The target was DCG72_07230, a UPF0125 protein from Gammaproteobacteria, and the sequence used may represent just one of its domains. The binder was a nanobody (VHH). All structures and binding outcomes described here were computed, not measured.

Target sequence: MADLSAEVCFASPQSQALMPITVTQGTSIRTAVMASLLPSMFPDYDFSCLPCGVFGQVVDDARQVQAGDRIEVYRPLINDPKARRRNRAGR

Starting nanobody: EVQLVESGGGLVQPGGSLRLSCAASGFTFRTYLMSWVRQAPGKGLEWIGRIDVGGKTRYNPSLKSLVTISRDNSKNTLYLQMNSLRAEDTATYYCARTVLVITPDGSSSSDRFEYWGQGTTVTVSS

Structure prediction before any mutation:
Amino acid sequence: MADLSAEVCFASPQSQALMPITVTQGTSIRTAVMASLLPSMFPDYDFSCLPCGVFGQVVDDARQVQAGDRIEVYRPLINDPKARRRNRAGR
Amino acid sequence: EVQLVESGGGLVQPGGSLRLSCAASGFTFRTYLMSWVRQAPGKGLEWIGRIDVGGKTRYNPSLKSLVTISRDNSKNTLYLQMNSLRAEDTATYYCARTVLVITPDGSSSSDRFEYWGQGTTVTVSS
């Protein structure tokens, strides 16, 4: 059972975090995000529903984490009238 | 190269206080969880606590009232304040760079200590 090195990151208007994590093989993107420290560090955001990406591209929640991934959690664009259309690829 | 250098240990009387320091270099200190552990003579490692990237701490419940962990990211330094020291607190104290290990079910995350310092020895004796 292999351990994989990865990172998680998130930025709000007030603060940002980037943290190394280790996941065991078979861990999904959403599981890694929810089990990380991000939800406790940013309690105003619901990490169960925010889109996630790797290398700038939105990915499915069920995608398995791979070694070297930087898992990016994206906040909503509150003032962007196109925000409802940005995440069709991430379902 | 990753380096962790503990300092501040020494001889202290029972009931005394001591602050230990851990100077970190060779990595981006502010992005890592950091932990303190100790090893009393003839015993295994005992977890003291950790501090996360935002400064939130968790402690071994048996030590919670005696210790405080803090960090200064501008100085790449981790601290352990110990109060009301007893003879059983005699040990070598280590700081450790720490990452979370996350499993597929998400309910069993744990800390992994990736790198350790050489330790600093605290002796509590009259």

Residues are numbered sequentially along each chain, not by an antibody convention. The site combined a target strand, Leu18 to Thr24, the loop following it, and a largely helical stretch from Thr31 to Met41. Much of it was hydrophobic, with polar groups supplied by residues such as Asp3, Thr22 and Ser40.

In the starting model, the nanobody's CDR3 loop ran along that strand. Its Leu100 formed a backbone hydrogen bond with target Thr22, and its Ile102 paired likewise with target Thr22 and Thr24. CDR1 met target Leu18, Pro20 and Leu37, while CDR2 met target Met19, Leu37 and Met41. This design was the initial reference, meaning the best design so far, from which each mutant was made and against which it was judged.

The first mutant combined Leu33 to Val with Pro104 to Glu and was predicted to impair binding. In the reference, Leu33 of CDR1 rested on target Leu37, and Pro104 of CDR3 lay against target Gly26 and Thr27. The mutant could not be placed reliably. Either shortening a hydrophobic side chain or exchanging a rigid ring for a flexible acid could have been responsible.

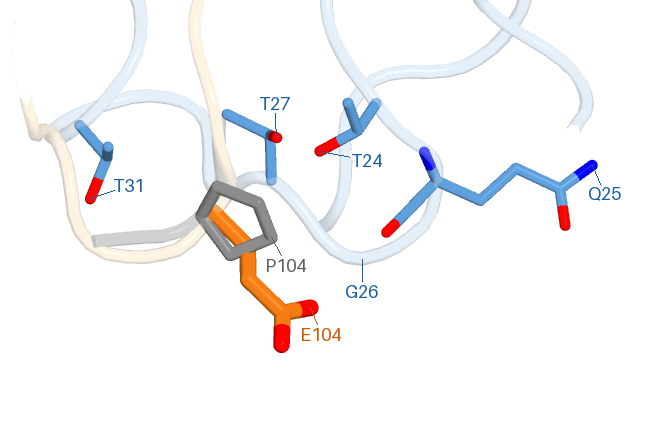
Pro104 to Glu is shown near target Thr24, Gly26 and Thr27, with the old side chain gray, the new one orange and target residues blue. Each close-up shows one of several predicted models, with close polar atoms joined by dashes; a bond that most other predictions lack is treated as absent in the text.

Lys56 to Arg, together with Arg112 to Lys, was predicted to improve binding. Lys56 in CDR2 had no consistent partner, whereas arginine lay against target Ser40 and hydrogen-bonded to it, a role suited to its broad, donor-rich guanidinium group. In CDR3, Arg112 had formed a salt bridge with target Asp3, but lysine only grazed Asp3 and Thr22. The contacts suggested Arg56 as the source of the gain, although the edits were not separated. Both entered the reference.

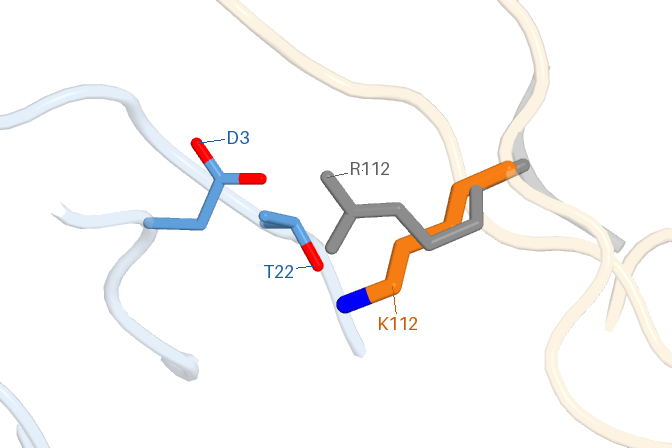
Arg112 to Lys is shown with target Asp3 and Thr22.

Pairing Tyr32 to His with Val99 to Leu was predicted to impair binding severely. Tyr32 in CDR1 and Val99 in CDR3 had both leaned on target Pro20, and no dependable pose emerged after their replacement. Histidine offers a smaller, more polar ring, and leucine reaches farther than valine, so either might have spoiled the fit around the proline.

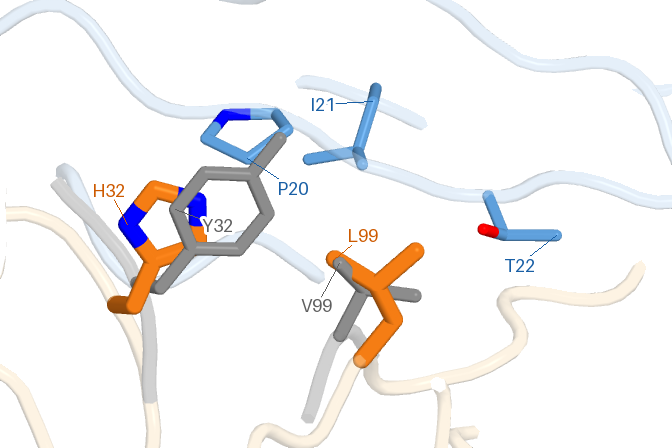
Val99 to Leu and Tyr32 to His appear beside target Pro20, Ile21 and Thr22.

A mutant carrying Leu33 to Trp and Ile102 to Thr was predicted to impair binding greatly. Leu33 had contacted target Leu37, while Ile102 had nestled among target Ile21, Ala32, Ala35 and Ser36, between strand and helix. The new complex was too uncertain to interpret. Tryptophan may have been too bulky, and threonine too small and polar for a mostly nonpolar niche.

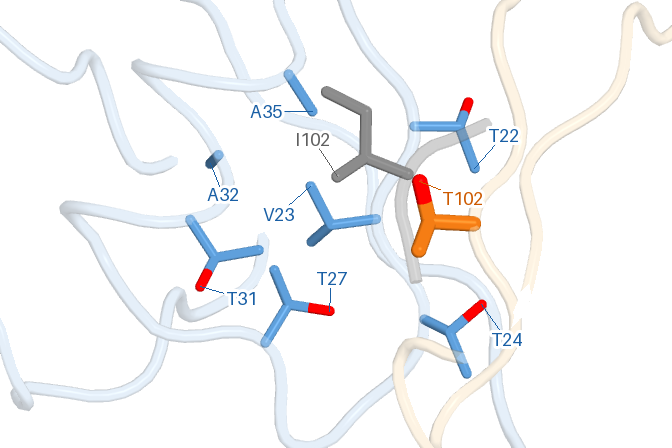
Ile102 to Thr is laid onto the earlier design's pose, near target Thr22, Thr24, Ala32 and Ala35.

Changing Ser109 to Pro in CDR3 was predicted to improve binding. Serine had made no lasting contact, but the proline ring settled against target Ala35. Its nonpolar carbons suited the alanine methyl group, and its restricted backbone may also have steadied the loop. Pro109 was carried forward in the reference.

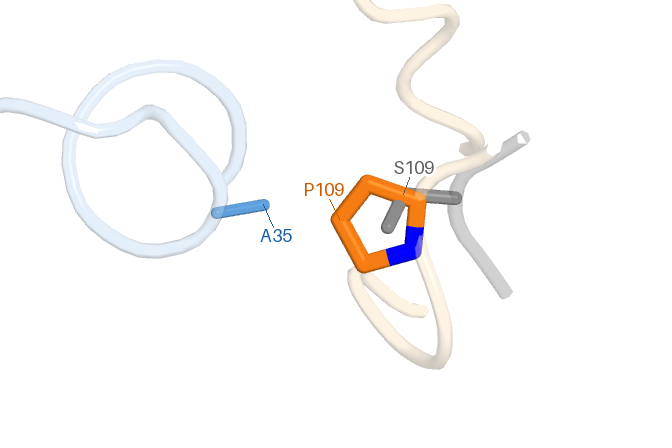
Ser109 to Pro is shown beside target Ala35.

With Thr103 to Val, predicted binding stayed about the same. Both side chains at this CDR3 position only brushed target Thr24, Thr27 and Thr31, although the binder's neighboring Pro104 gained contact with Thr24. Valine resembles threonine in shape, so the hydroxyl apparently mattered little. The reference kept Thr103.

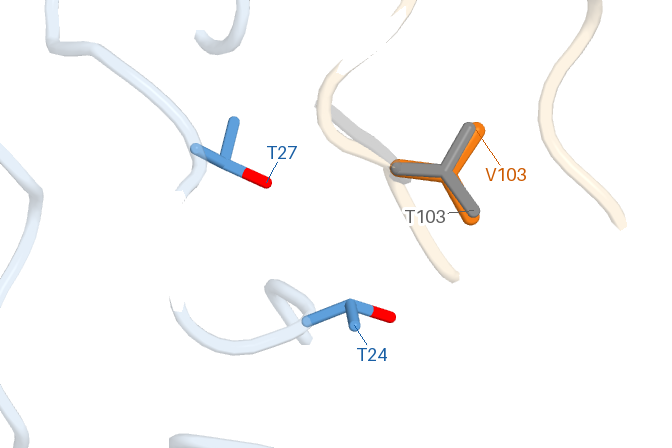
Thr103 to Val appears with target Thr24 and Thr27.

Ile102 to Tyr was predicted to impair binding sharply. Isoleucine had fitted between the target's strand and helix while its backbone paired with Thr22 and Thr24. Tyrosine yielded no trustworthy pose. Its long, flat side chain plausibly could not occupy the same space without disturbing that pairing.

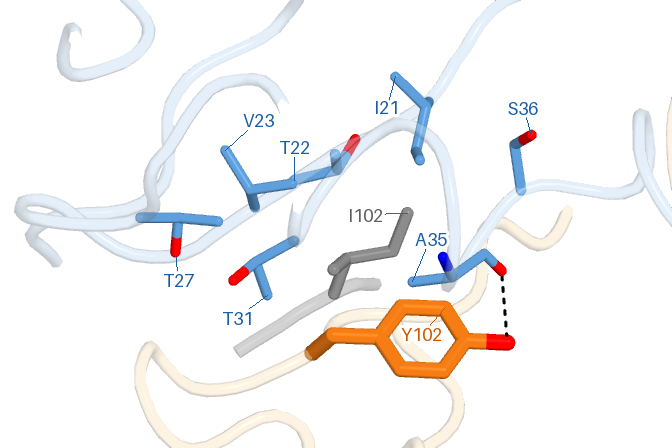
Ile102 to Tyr is shown among target Ile21, Thr22, Ala35 and Ser36.

For Asp52 to Phe in CDR2, the prediction was a large impairment of binding. Aspartate had sat against target Leu37, and the mutant's placement was unresolved. A hydrophobic neighbor might seem to invite phenylalanine, but the ring may have been too large, or the aspartate may have helped to shape its own loop.

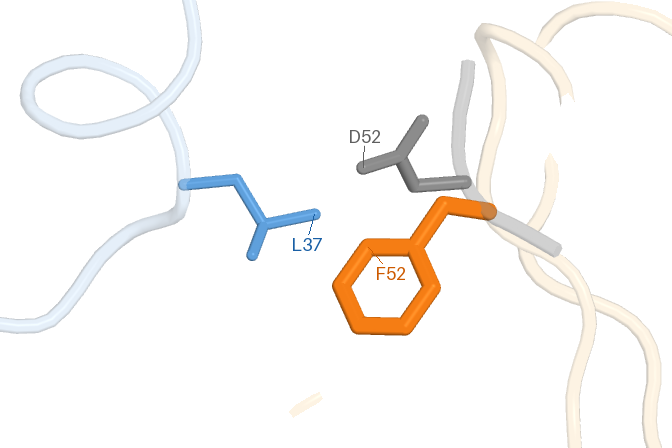
Asp52 to Phe is drawn next to target Leu37.

Leu33 to Val, this time alone, was predicted to impair binding severely. Where leucine had pressed against target Leu37, the shorter valine scarcely reached it. A new contact between binder Ile102 and target Val23 did not compensate. The isolated edit suggested that position 33 needed reach as well as hydrophobicity.

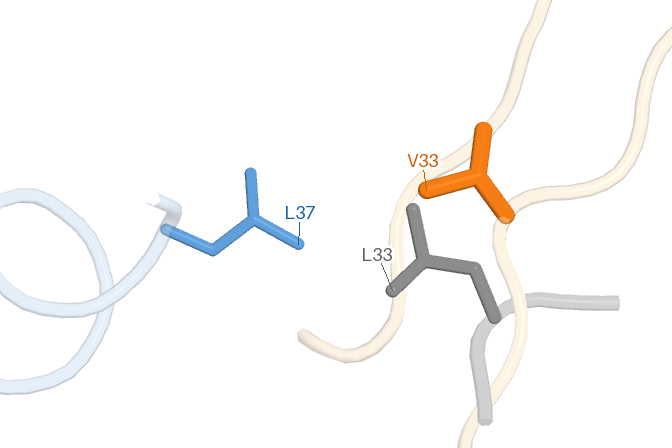
Leu33 to Val is shown with target Leu37.

The edit Tyr32 to Phe was predicted to impair binding. Both aromatic rings lay against target Pro20, so the contacts did not explain the difference. Only a hydroxyl had been removed, which implied some role for that group, perhaps within the nanobody itself.

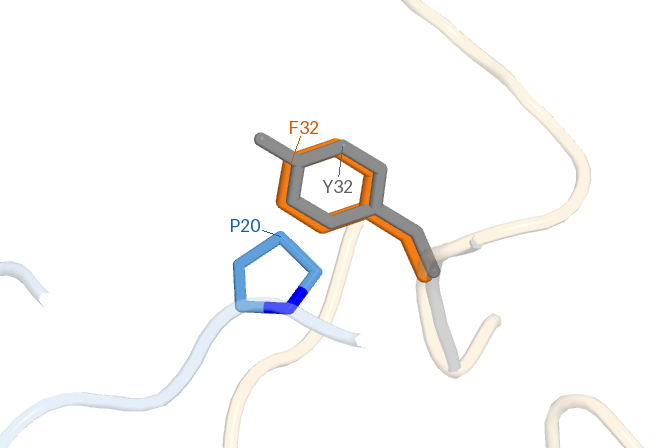
Tyr32 to Phe appears beside target Pro20.

Two CDR3 edits, Val99 to Pro and Gly106 to Asp, were together predicted to impair binding greatly. Val99 had rested on target Pro20, and Gly106 had skimmed target Thr31 and Ala35. No reliable arrangement was found for the mutant. Proline could have distorted the backbone just before the strand-pairing segment, while aspartate could have crowded the helix or hindered a turn that glycine allowed.

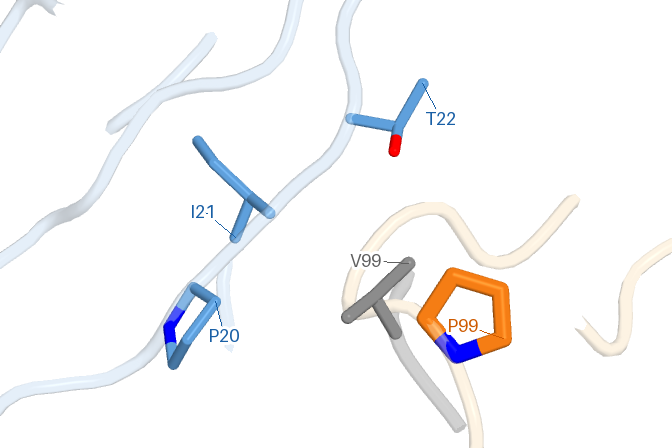
Val99 to Pro is overlaid on the earlier design's pose, with target Pro20, Ile21 and Thr22.

Thr31 to Ile plus Val101 to Gln was predicted to improve binding. In CDR1, threonine had contacted target Leu18, whereas isoleucine joined the nonpolar cluster around target Pro20. In CDR3, valine's contact with target Thr22 gave way to a hydrogen bond from glutamine to target Asp3, a natural match of amide donor and acidic acceptor. Binder Pro104 and Lys112 also gained packing against target Thr24 and Thr22, respectively. Neither edit could be credited alone, and both joined the reference.

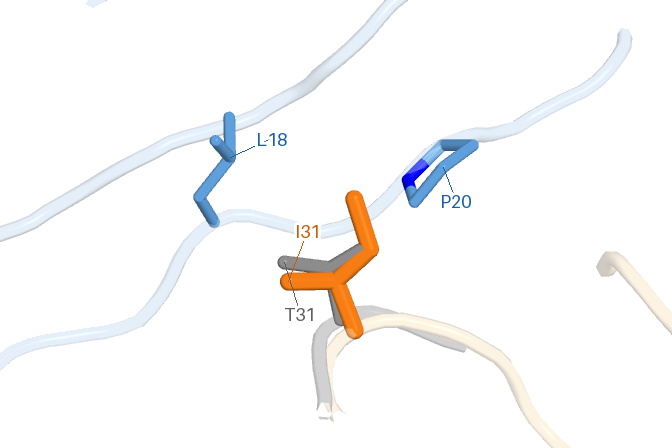
Thr31 to Ile is shown with target Leu18 and Pro20.

Changing Ile102 to His was predicted to impair binding drastically. Isoleucine's seat among target Ile21, Ala32, Ala35 and Ser36 gave way to an uncertain pose. Threonine, tyrosine and histidine all differ from isoleucine in both shape and polarity, so the niche seemed to prefer an aliphatic occupant, though threonine had not been tested alone.

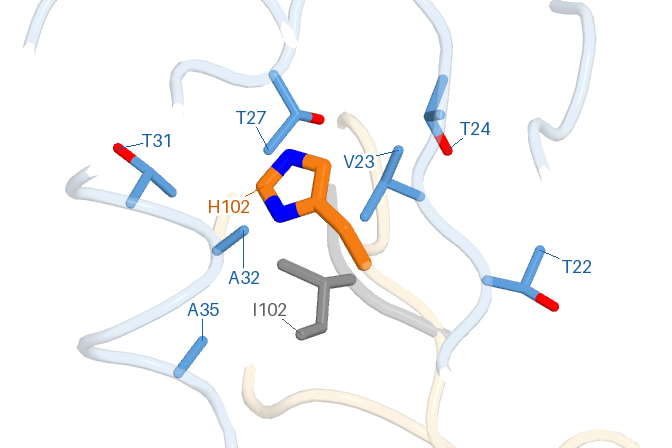
Ile102 to His is placed on the earlier design's pose, near target Thr22, Thr24, Ala32 and Ala35.

Reverting Ile31 to Thr and Arg56 to Lys was predicted to impair binding. Isoleucine's packing against target Pro20 dwindled to glancing contacts with Leu18, Met19 and Pro20. Lysine also lost arginine's hold on target Ser40, including a hydrogen bond to its backbone. Either loss could have contributed.

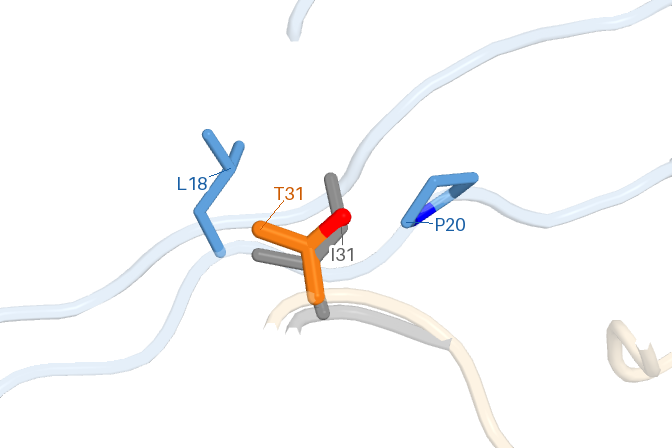
Ile31 to Thr appears with target Leu18 and Pro20.

Combining Val99 to Thr with Gln101 to Val led to a predicted impairment of binding. Val99 had lain against target Pro20 and Ile21, whereas threonine hydrogen-bonded to target Thr22. Val101 regained contact with Thr22 but gave up the bond to target Asp3. Packing of binder Leu100 on target Ser36, and of binder Lys112 on Thr22, also disappeared. The new hydrogen bonds apparently did not repay these losses.

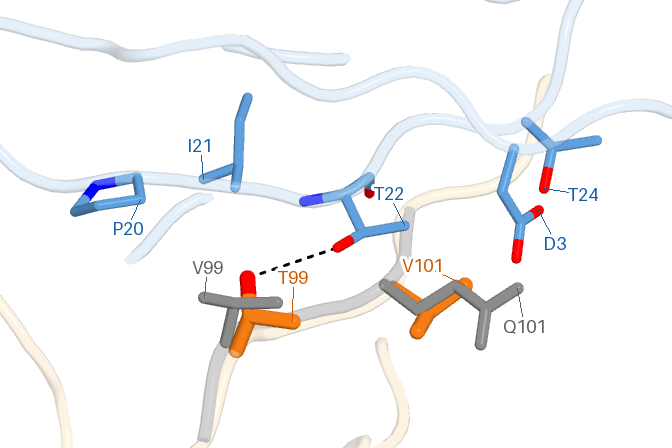
Val99 to Thr and Gln101 to Val are shown with target Asp3, Pro20, Ile21 and Thr22.

When Arg56 to Lys accompanied Val99 to Thr, the pair was predicted to impair binding. Here threonine preserved the contacts with target Pro20 and Ile21 and added a hydrogen bond to Thr22, while lysine again let go of target Ser40. That pointed toward the loss of arginine, but a cost for placing a hydroxyl in nonpolar surroundings could not be excluded.

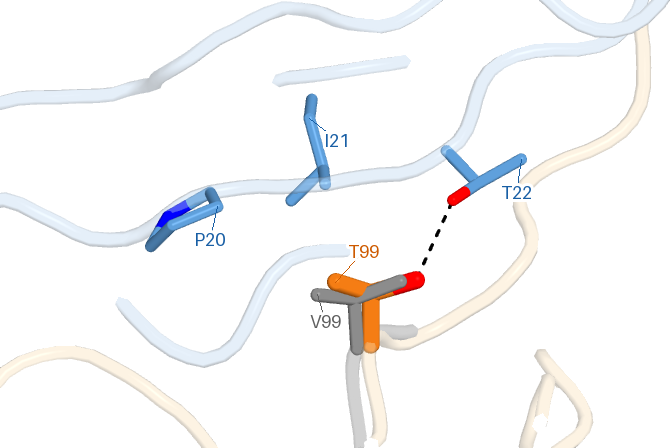
Val99 to Thr is drawn beside target Pro20, Ile21 and Thr22.

Leu100 to Val left predicted binding essentially unchanged. Valine retained the backbone hydrogen bond with target Thr22 and the contact with target Leu37, though it no longer reached Ser36, and binder Asp52 lost its packing on Leu37. The backbone may have mattered more here than side-chain length. The reference kept Leu100.

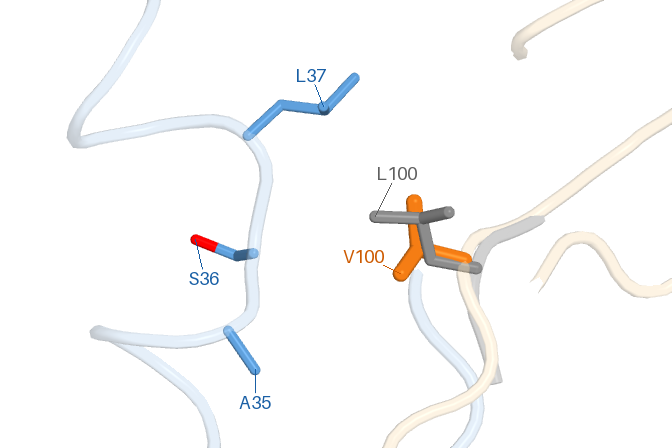
Leu100 to Val appears near target Ala35, Ser36 and Leu37.

Asp52 to Phe, repeated on the newer reference, was again predicted to impair binding severely. This time the ring could be placed, and it touched target Met19 and Met41 as well as aspartate's old partner, Leu37. Meanwhile, binder Arg56 lost its packing against target Ser40. Extra hydrophobic contact at one position may thus have come at the expense of the surrounding CDR2 arrangement.

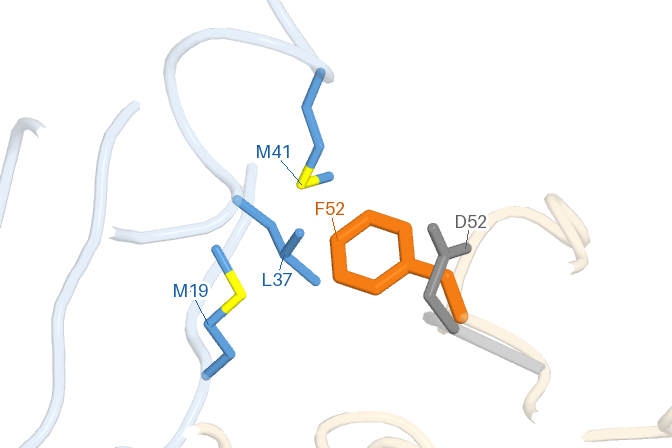
Asp52 to Phe is shown among target Met19, Leu37 and Met41.

Asp52 to Leu was predicted to impair binding. Leucine made only faint contact with target Leu37, against which aspartate had rested. Binder Val53 also came away from target Met19 and Met41, and binder Arg56 lost its bond to the Ser40 backbone. Since leucine is close to aspartate in size, bulk alone seemed an insufficient explanation, and the acid may have helped to position CDR2.

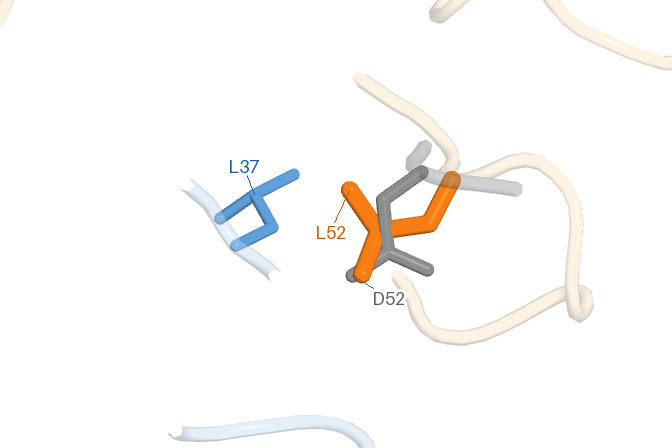
Asp52 to Leu is drawn beside target Leu37.

The best design overall carried Thr31 to Ile, Lys56 to Arg, Val101 to Gln, Ser109 to Pro and Arg112 to Lys. Together these edits were predicted to improve binding greatly over the start, and the interface was modeled with confidence.

Final nanobody: EVQLVESGGGLVQPGGSLRLSCAASGFTFRIYLMSWVRQAPGKGLEWIGRIDVGGRTRYNPSLKSLVTISRDNSKNTLYLQMNSLRAEDTATYYCARTVLQITPDGSSPSDKFEYWGQGTTVTVSS

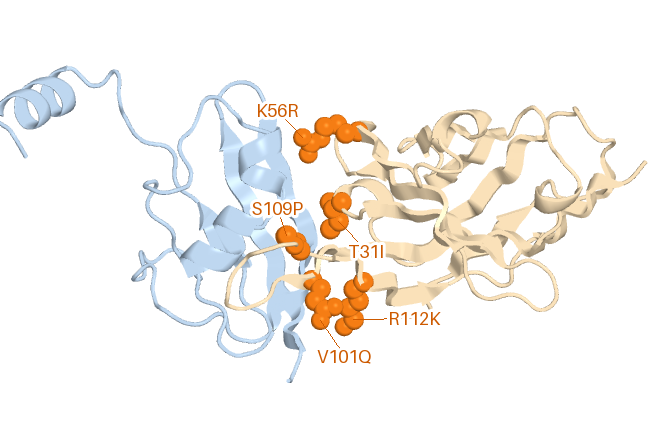
The whole final complex is shown with the target pale blue, the binder pale orange and the side chains that differ from the start as orange spheres.

The predictions favored a binder whose CDR3 backbone, at positions 100 and 102, paired with the target strand, with aliphatic Ile102 seated between strand and helix. Around it, they favored Ile31, Tyr32 and Val99 against target Pro20, Leu33 reaching target Leu37, and Pro109 on target Ala35. In CDR2, small, polar Asp52 was preferred, alongside Val53 on the target methionines and Arg56 donating hydrogen bonds to target Ser40. Target Asp3 was met by a hydrogen bond from Gln101 and, in the final model, a salt bridge from Lys112. The evidence for positions 31, 56, 99, 101 and 112 came only from paired edits, while valine was tolerated on its own at 100 and 103. The predictions argued against aromatic or polar replacements at 102, shortening Leu33, removing the Tyr32 hydroxyl, and making position 52 hydrophobic merely because its target neighbors were.